# Shaping an antibody against a DUF771 protein

The target is a DUF771 domain-containing protein from Schleiferilactobacillus harbinensis, possibly just one domain of it.

Target sequence: MPELVKRYHQNPTWFADNVFQVPRFMKVLRGQCVMYPREGVKGYTCEPEAFGEFMKKWFPEIAQNAIKGGKF

Starting antibody Fv: VH: QVQLQQWGAGLLKPSETLSLTCAVYGVSSSNYYIYWIRQPPGKGLEWIGEINRSGNTEYNPSLKSRVTISVDTSKNQFSLKLSSVTAADTAVYYCARDDVSVEYDLTLVLDIWGQGTMVTVSS VL: DIQMTQSPSSLSASVGDRVTITCRASQSVGILLNWYQQKPGKAPKLLIYAASKLESGVPSRFSGSGSGTDFTLTISSLQPEDFATYYCQQTKSYPLTFGQGTKLEIK

The two are predicted to dock like this:
Amino acid sequence: MPELVKRYHQNPTWFADNVFQVPRFMKVLRGQCVMYPREGVKGYTCEPEAFGEFMKKWFPEIAQNAIKGGKF
Amino acid sequence: QVQLQQWGAGLLKPSETLSLTCAVYGVSSSNYYIYWIRQPPGKGLEWIGEINRSGNTEYNPSLKSRVTISVDTSKNQFSLKLSSVTAADTAVYYCARDDVSVEYDLTLVLDIWGQGTMVTVSS
Amino acid sequence: DIQMTQSPSSLSASVGDRVTITCRASQSVGILLNWYQQKPGKAPKLLIYAASKLESGVPSRFSGSGSGTDFTLTISSLQPEDFATYYCQQTKSYPLTFGQGTKLEIK
């Protein structure tokens, strides 16, 4: 997680709200390149190569969606 | 051409279990979800839940205690069971598909729908 | 849960009219909003995805706009086949939720 915060200049809550917990993205991330929080594991664990390719493909649209309506 | 065909019993008594089947024809990939959605007469749409061919499910919390969605992969058939029905469960029940391999940008969509099954729970 | 509220609940219009239907989310959904059309006795049909993008085969008189909590579906020149009920749907978070619908009738 710290490397994601540094690379994308966004806090962990931003990633949860705009990437990991979006239903469409959960179907391609969970159990594939991202381990989701579960009992005894509080954070997200990303396989760097596959998650990096996902973010490279989708980041412009993720960021634009977050700007247009990412407040909570 | 992808098609969804539905069937199941349309008339139930209170406390019975609703059981519907949705069969998927014409798919070119196995990477899709089947959704169950219901619509009470003259009212709006309610998402019940979803399943893929691997048996991964998500359920509406409002129904989760009474609902089971399952798959028979050998037949490409998806089943909805809703236990302990009441008159409030009277609705048209639809199955619908989201093809995970088709990119609709950031969102999921229900691009193919079954014909619907009217289920009436007598009072 | 994100509640979706449509306005108006019903609307009467004439062929050729410009029609606008609104959808409001109780929390921000960004652009993760779809519009469906449902004719009597039939299943819903996808019209618009990602707030503003037209599904293949949908006439260009349909358009969608908005982001965050406020969204609109516009029909620029109403045709006879457009008399139906319209639903918005958010896909930002589970549970997936629909608006209550807007019924568009012939005046």
């Amino acid at each position: 997680m710290p490397e994601l915060v540094k690379r994308y200049h966004q806090n962990p809550t931003w990633f949860a709200d705009n990437v990991f917990q979006v239903p469409r993205f959960m179907k391609v991330l969970r159990g594939q390149c991202v381990m989701y929080p579960r009992e005894g594991v509080k954070g997200y664990t990303c396989e760097p190569e596959a998650f990096g390719e996902f973010m490279k493909k989708w980041f412009p649209e993720i960021a634009q969606n977050a700007i247009k309506g990412g407040k909570f | 051409q992808v098609q969804l065909q539905q069937w199941g019993a349309g008339l139930l008594k209170p406390s019975e279990t609703l059981s519907l089947t949705c069969a998927v024809y014409g798919v070119s990939s196995s990477n899709y979800y089947i959704y169950w959605i219901r619509q009470p007469p003259g009212k709006g749409l309610e998402w019940i839940g979803e399943i893929n061919r691997s048996g991964n499910t998500e359920y509406n919390p409002s129904l989760k205690s009474r609902v089971t969605i399952s798959v028979d992969t050998s037949k490409n058939q998806f089943s909805l069971k809703l236990s302990s029905v009441t008159a409030a469960d009277t609705a048209v029940y639809y199955c619908a598909r989201d093809d995970v391999s088709v990119e609709y940008d950031l969102t999921l969509v229900l691009d193919i729908w079954g014909q619907g099954t009217m289920v009436t729970v007598s009072s | 849960d994100i509640q979706m509220t449509q306005s108006p609940s019903s609307l009467s219009a004439s062929v050729g009219d410009r029609v606008t239907i609104t959808c409001r989310a109780s929390q921000s959904v960004g652009i993760l909003l779809n519009w469906y059309q449902q004719k009597p006795g039939k299943a819903p049909k996808l019209l618009i995805y990602a707030a503003s993008k037209l599904e293949s085969g949908v006439p260009s008189r349909f358009s969608g706009s908005g982001s965050g909590t406020d969204f609109t579906l516009t029909i620029s020149s109403l045709q006879p086949e457009d008399f139906a009920t319209y639903y918005c749907q958010q896909t930002k978070s589970y549970p997936l939720t629909f608006g209550q619908g807007t019924k568009l009738e012939i005046k």

The site is mostly helical, spanning Asp17 to Arg30 and Lys57 to Gly69. H: and L: mark the antibody's heavy and light chains, each numbered sequentially; unprefixed residues are the target's. Each mutant is made from, and compared with, the best design so far, the template. All structures and binding effects here, however believable, are computed rather than measured.

## Mutant 1

Problem: H:Tyr35 hydrogen-bonds to Lys27, H:Asp98 grazes it, H:Val100 contacts Arg24 and Lys27, and L:Ser93 brushes Pro23. What do H:Tyr35Arg, H:Asp98Gln, H:Val100Thr and L:Ser93Asn do?

Solution: The mutant ranks far lower, with no reliable pose. Adding a positive charge and removing a negative one near Lys27 may be responsible.

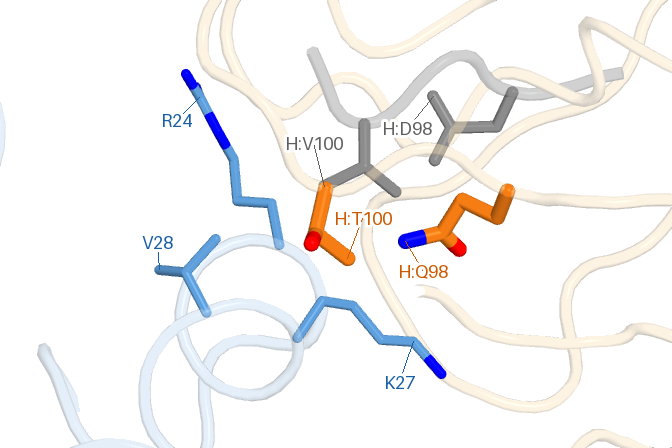
H:Val100Thr and H:Asp98Gln near Arg24 and Lys27, with old side chains gray, new ones orange and target residues blue. Here and below, any dashes link polar atoms that lie close in one sampled model; the description keeps to bonds found in a majority of the models.

## Mutant 2

Problem: L:Gly30 grazes Asn65, and L:Lys92 rests on Val22. How do L:Gly30Arg and L:Lys92Tyr fare?

Solution: The ranking hardly moves, and the template stays. The arginine hydrogen-bonds to Asn18 and the Gly69 backbone, the tyrosine to the Asp17 backbone. Extra contacts alone need not help.

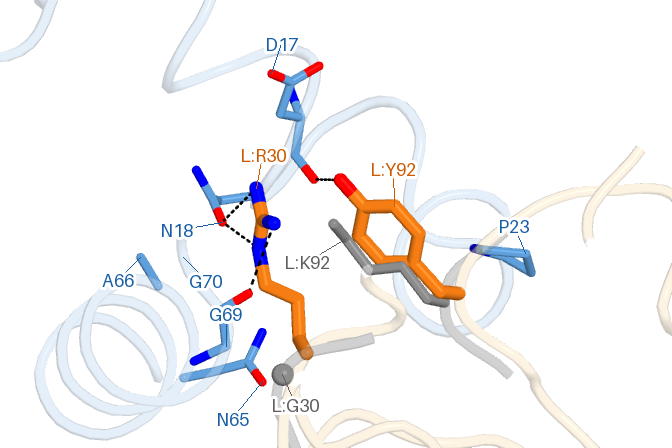
L:Lys92Tyr and L:Gly30Arg near Asp17, Asn18 and Gly69.

## Mutant 3

Problem: H:Tyr33 lies against Lys27, and H:Leu106 against Phe25, Trp58 and Glu61. What follows from H:Tyr33Ile and H:Leu106Lys?

Solution: Predicted binding is much weaker, and placement is uncertain. Losing the ring beside Lys27 or crowding a charge against target aromatics could explain it.

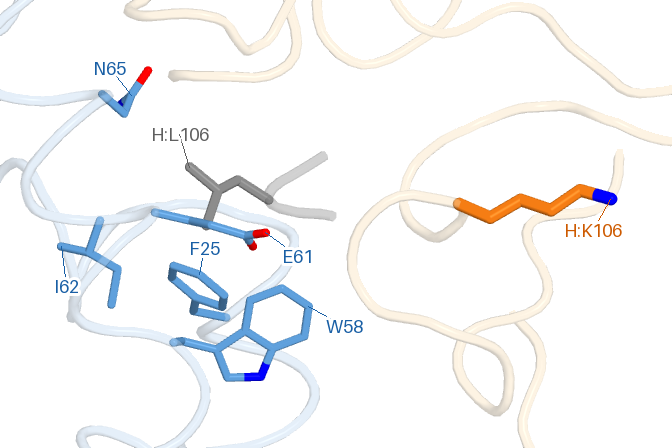
H:Leu106Lys overlaid on the template's pose, near Phe25, Trp58 and Glu61.

## Mutant 4

Problem: H:Val102 skims Arg24, H:Leu106 meets Phe25, Trp58 and Glu61, and L:Tyr94 covers Pro23 and Met26. What about H:Val102Ile, H:Leu106Arg and L:Tyr94Phe?

Solution: This combination ranks far lower and finds no dependable pose. The long, charged arginine is a suspect, since the other changes are conservative.

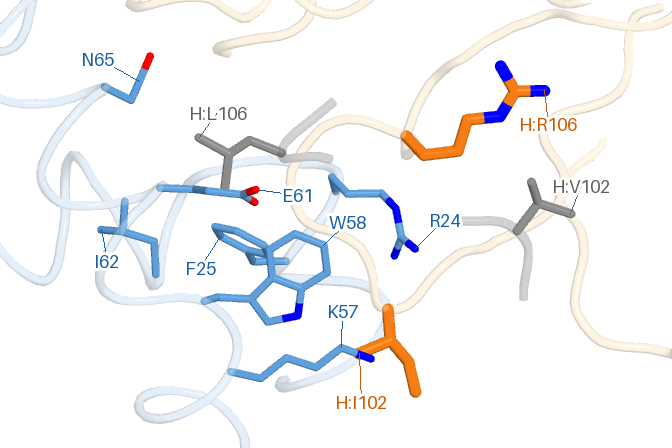
H:Leu106Arg and H:Val102Ile overlaid on the template's pose, near Arg24, Phe25 and Trp58.

## Mutant 5

Problem: H:Asp105 sits near the like-charged Glu61, H:Leu106 contacts Phe25, Trp58 and Glu61, and L:Thr91 grazes Val22 and Pro23. How do H:Asp105Glu, H:Leu106Ile and L:Thr91Phe compare?

Solution: They are predicted to bind far worse, without a trustworthy pose. Glutamate keeps the repulsion, while branching and added bulk may disturb the fit.

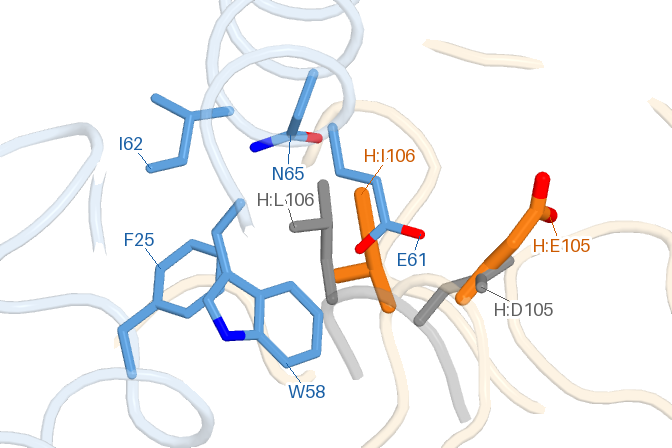
H:Leu106Ile and H:Asp105Glu near Phe25, Trp58 and Glu61.

## Mutant 6

Problem: H:Asp98 scarcely reaches Lys27, and L:Ile31 hydrogen-bonds to Asn65 through its backbone. What do H:Asp98Glu and L:Ile31Phe bring?

Solution: The pair is predicted to bind more tightly and becomes the template. The longer glutamate forms salt bridges with Arg24 and Lys27. Phenylalanine keeps the backbone bond and lies against Gln64 and Lys68, whose methylene groups suit a ring. Either gain could outweigh H:Leu106 losing touch with Glu61.

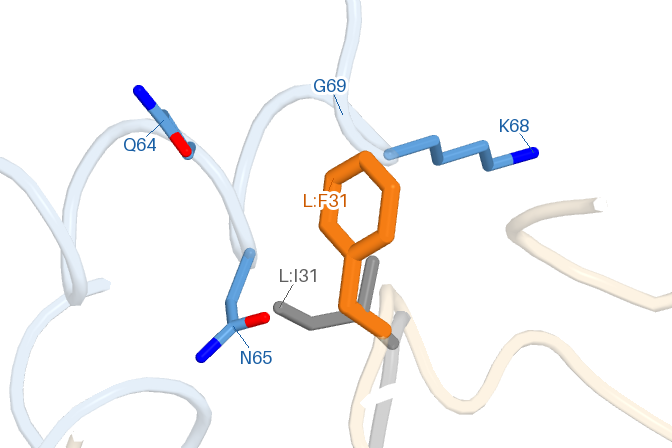
L:Ile31Phe beside Gln64, Asn65 and Lys68.

## Mutant 7

Problem: H:Glu98 and H:Val100 both engage Arg24 and Lys27, while L:Phe31 contacts Gln64, Asn65 and Lys68. What happens with H:Glu98Asp, H:Val100Leu and L:Phe31Ser?

Solution: The mutant ranks lower. Aspartate and leucine contact only Arg24, and serine retains just the backbone bond to Asn65. Shortening H:98 and L:31 probably undoes the previous gain.

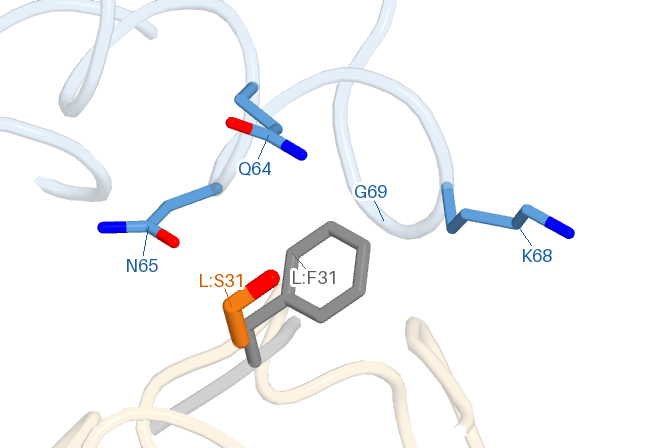
L:Phe31Ser beside Gln64, Asn65 and Lys68.

## Mutant 8

Problem: H:Val100 contacts Arg24 and Lys27, H:Leu106 leans on Phe25 and Trp58, and L:Leu32 touches Asn65. How do H:Val100Leu, H:Leu106Gly and L:Leu32Arg fare?

Solution: Predicted to bind better, this is the new template. H:Leu100 keeps its backbone bond to Arg24 and packs against both Arg24 and Lys27. L:Arg32 reaches Val22 and hydrogen-bonds to Asn65. Glycine gives up packing but may let the loop settle; no single substitution can claim the credit.

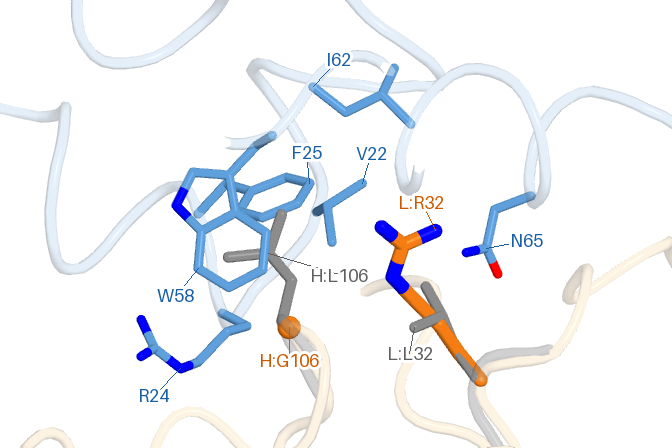
H:Leu106Gly and L:Leu32Arg near Val22, Phe25, Trp58 and Asn65.

## Mutant 9

Problem: H:Arg53 and H:Val109 make no lasting target contact, H:Thr107 skims Arg24, and L:Thr91 grazes Val22 and Pro23. What do H:Arg53Gln, H:Thr107Gly, H:Val109Ala and L:Thr91Val do?

Solution: The mutant ranks higher, and all four carry forward. Contacts do not explain this: none is gained, and three disappear, between H:Glu98 and Arg24, H:Leu100 and Lys27, and the hydrogen bond from L:Arg32 to Asn65. Loop shape may matter.

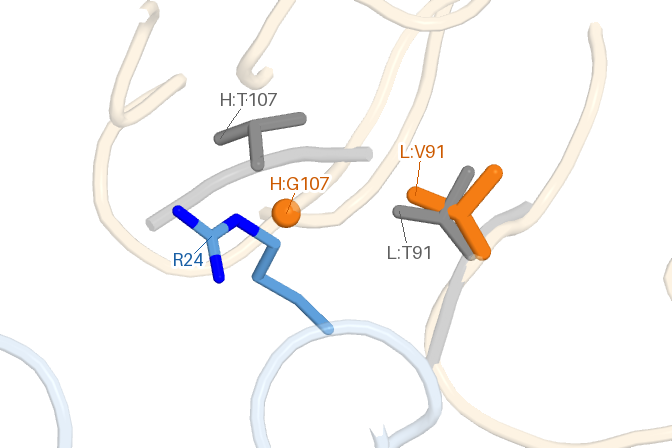
L:Thr91Val and H:Thr107Gly with Arg24.

## Mutant 10

Problem: H:Tyr33 rests on Lys27, L:Gly30 brushes Asn65, Lys68 and Gly69, and L:Arg32 contacts Val22 and Asn65. What comes of H:Tyr33Asp, L:Gly30Gln and L:Arg32Thr?

Solution: The design is predicted to bind far more weakly. Aspartate pairs with Lys27 and glutamine hydrogen-bonds to Asn18, but threonine loses contact, and H:Leu100 loses its backbone bond to Arg24. The new polar contacts apparently cannot make up for these losses and the missing ring.

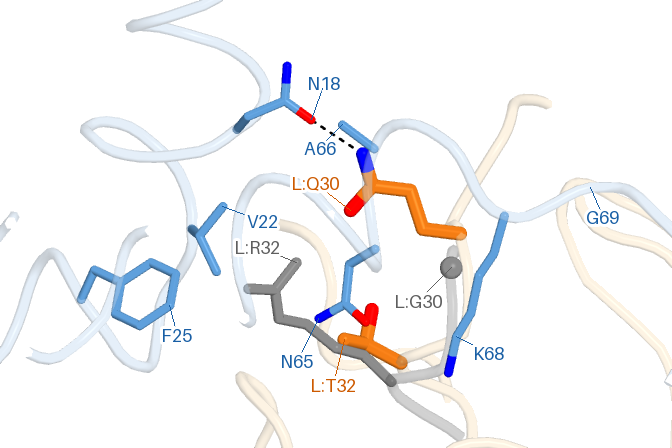
L:Gly30Gln and L:Arg32Thr near Asn18, Val22 and Asn65.

## Mutant 11

Problem: H:Tyr33 and H:Glu98 both press on Lys27, the latter with a salt bridge. What about H:Tyr33Arg and H:Glu98Asp?

Solution: The ranking falls sharply, and no reliable pose emerges. Arginine may repel Lys27, and aspartate seems too short to hold it.

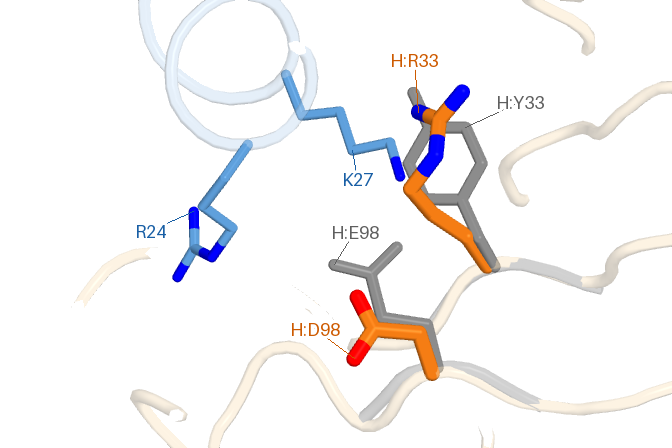
H:Tyr33Arg and H:Glu98Asp overlaid on the template's pose, near Arg24 and Lys27.

## Mutant 12

Problem: H:Tyr33 and H:Tyr35 hold Lys27, L:Lys92 now hydrogen-bonds to the Asp17 backbone, and L:Tyr94 covers Pro23 and Met26. How do H:Tyr33Trp, H:Tyr35Glu, L:Lys92Val and L:Tyr94Ile compare?

Solution: They rank far lower, with placement unresolved. Replacing three interface tyrosines may spoil the fit, even with an acid offered to Lys27.

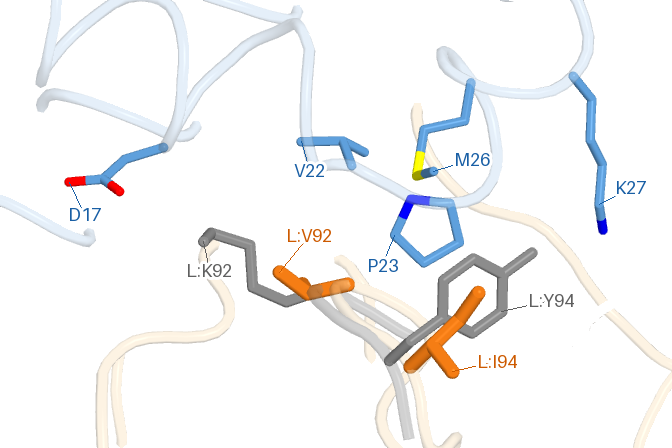
L:Lys92Val and L:Tyr94Ile overlaid on the template's pose, near Asp17, Pro23 and Met26.

## Mutant 13

Problem: H:Gly106 only skims Val22, Arg24, Phe25 and Trp58, while L:Phe31 contacts Gln64, Asn65 and Lys68. What do H:Gly106Asn and L:Phe31Arg do?

Solution: Much weaker binding is predicted. Asparagine packs against Phe25, Trp58 and Glu61, hydrogen-bonding to the last. Arginine hydrogen-bonds to Gln64 but loses the ring's packing. Burying an amide or placing positive charge near Lys68 could be costly.

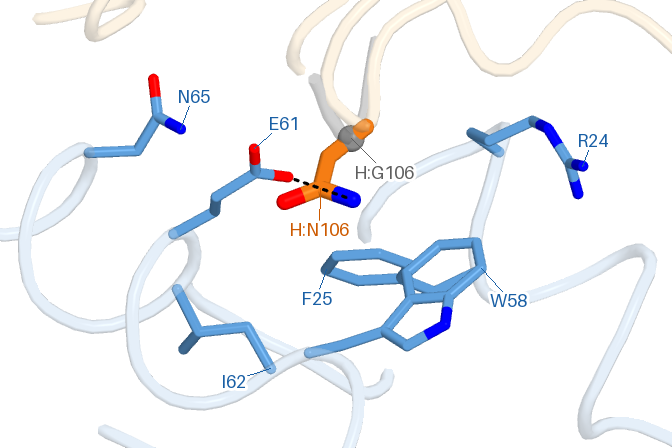
H:Gly106Asn near Phe25, Trp58 and Glu61.

## Mutant 14

Problem: H:Gly106 lies lightly by Phe25 and Trp58, and L:Tyr94 rests on Pro23 and Met26. What follows from H:Gly106Ala and L:Tyr94Ser?

Solution: The mutant is predicted to bind worse. Alanine gains contact with Phe25, Trp58 and Glu61, but serine merely grazes Pro23. Uncovering the nonpolar Pro23 and Met26 patch is a plausible cause.

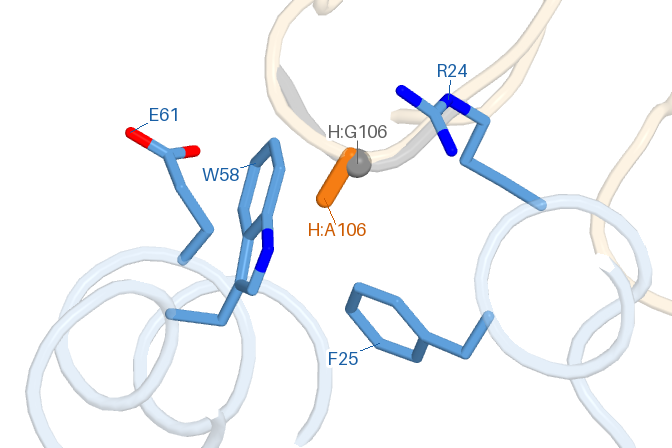
H:Gly106Ala near Phe25, Trp58 and Glu61.

## Mutant 15

Problem: H:Gly106 skims Phe25 and Trp58, L:Gly30 brushes Gly69, L:Phe31 lies on Gln64 and Lys68, and L:Ser93 grazes Gln21 and Pro23. How do H:Gly106Tyr, L:Gly30Ser, L:Phe31Ser and L:Ser93Thr fare?

Solution: This set ranks far lower and lacks a dependable pose. Tyrosine may crowd the target's aromatics, while L:Ser31 forfeits the ring's packing.

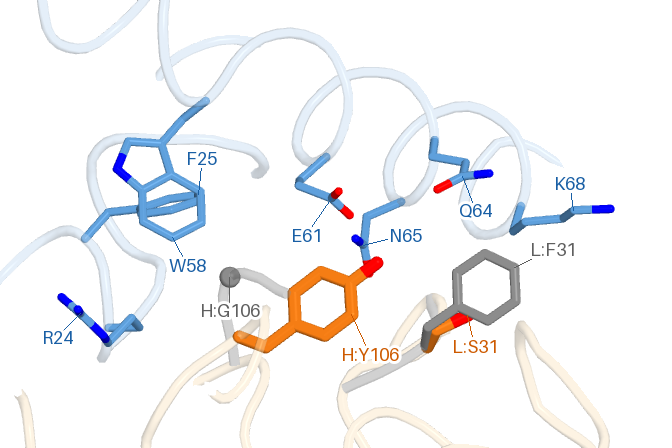
H:Gly106Tyr and L:Phe31Ser overlaid on the template's pose, near Phe25, Trp58, Gln64 and Lys68.

## Mutant 16

Problem: H:Tyr33 and H:Tyr35 engage Lys27, H:Gly107 grazes Arg24, and L:Leu96 sits on Pro23. What happens with H:Tyr33Asn, H:Tyr35Gln, H:Gly107Val and L:Leu96Tyr?

Solution: The design is predicted to bind far worse, and its pose is uncertain. Small amides probably cannot enclose Lys27 as the rings do, though added bulk elsewhere may contribute.

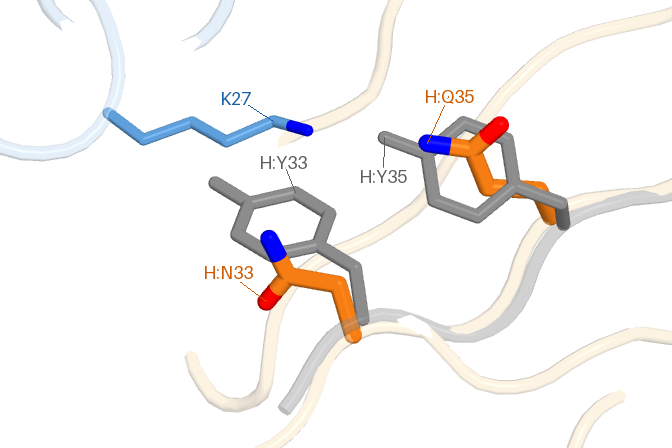
H:Tyr33Asn and H:Tyr35Gln overlaid on the template's pose, beside Lys27.

## Mutant 17

Problem: H:Tyr35 hydrogen-bonds to Lys27, the H:Leu100 backbone bonds to Arg24, L:Val29 brushes Asn65, and L:Arg32 contacts Val22 and Asn65. What do H:Tyr35Phe, H:Leu100Asn, L:Val29Pro and L:Arg32Leu bring?

Solution: The mutant ranks lower. Asparagine adds a hydrogen bond to Arg24, proline still just brushes Asn65, and leucine misses Val22. Phenylalanine lacks the hydroxyl that bonded Lys27, and H:Glu98 lets go of that lysine too, which probably matters.

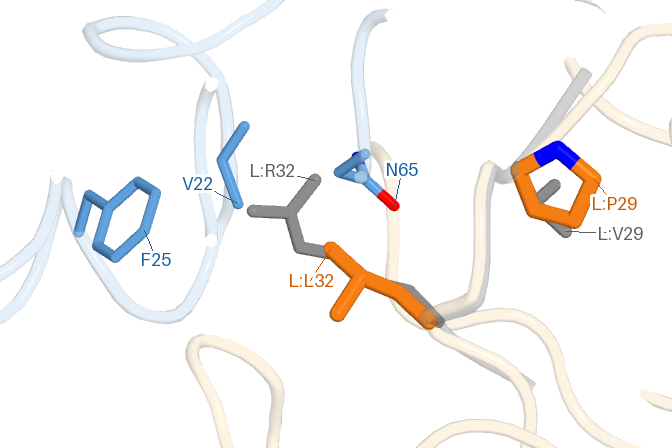
L:Arg32Leu and L:Val29Pro near Val22, Phe25 and Asn65.

## What the target wants

Mutant 9 is the best design, combining the substitutions of mutants 6, 8 and 9. It ranks far above the start, with a confidently predicted interface.

Final sequence: VH: QVQLQQWGAGLLKPSETLSLTCAVYGVSSSNYYIYWIRQPPGKGLEWIGEINQSGNTEYNPSLKSRVTISVDTSKNQFSLKLSSVTAADTAVYYCAREDLSVEYDGGLALDIWGQGTMVTVSS VL: DIQMTQSPSSLSASVGDRVTITCRASQSVGFRLNWYQQKPGKAPKLLIYAASKLESGVPSRFSGSGSGTDFTLTISSLQPEDFATYYCQQVKSYPLTFGQGTKLEIK

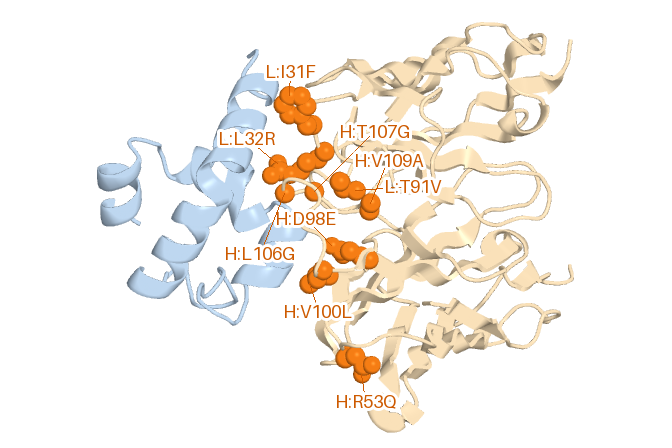
The final complex, with the target pale blue, the antibody pale orange and side chains that differ from the start as orange spheres.

Because substitutions come in groups, individual preferences are inferences. The predictions favor surrounding Lys27 with the ring of H:Tyr33, the hydroxyl of H:Tyr35 and the acids H:Glu50 and H:Glu98, with glutamate's reach preferred to aspartate's at H:98. H:Glu58 and H:Glu103, never varied, pair with Arg30 and Lys57, and H:Leu100 offers Arg24 a backbone bond.

On the light chain, they favor a ring at L:31 against Gln64 and Lys68, a long arginine at L:32 spanning Val22 and Asn65, and L:Tyr94 with L:Leu96 over Pro23.

They favor glycine at H:106 and H:107, although leucine at H:106 is tolerated. They argue against positive charge near Lys27, charged or polar side chains at H:106, and trading aromatic packing for extra polar contacts.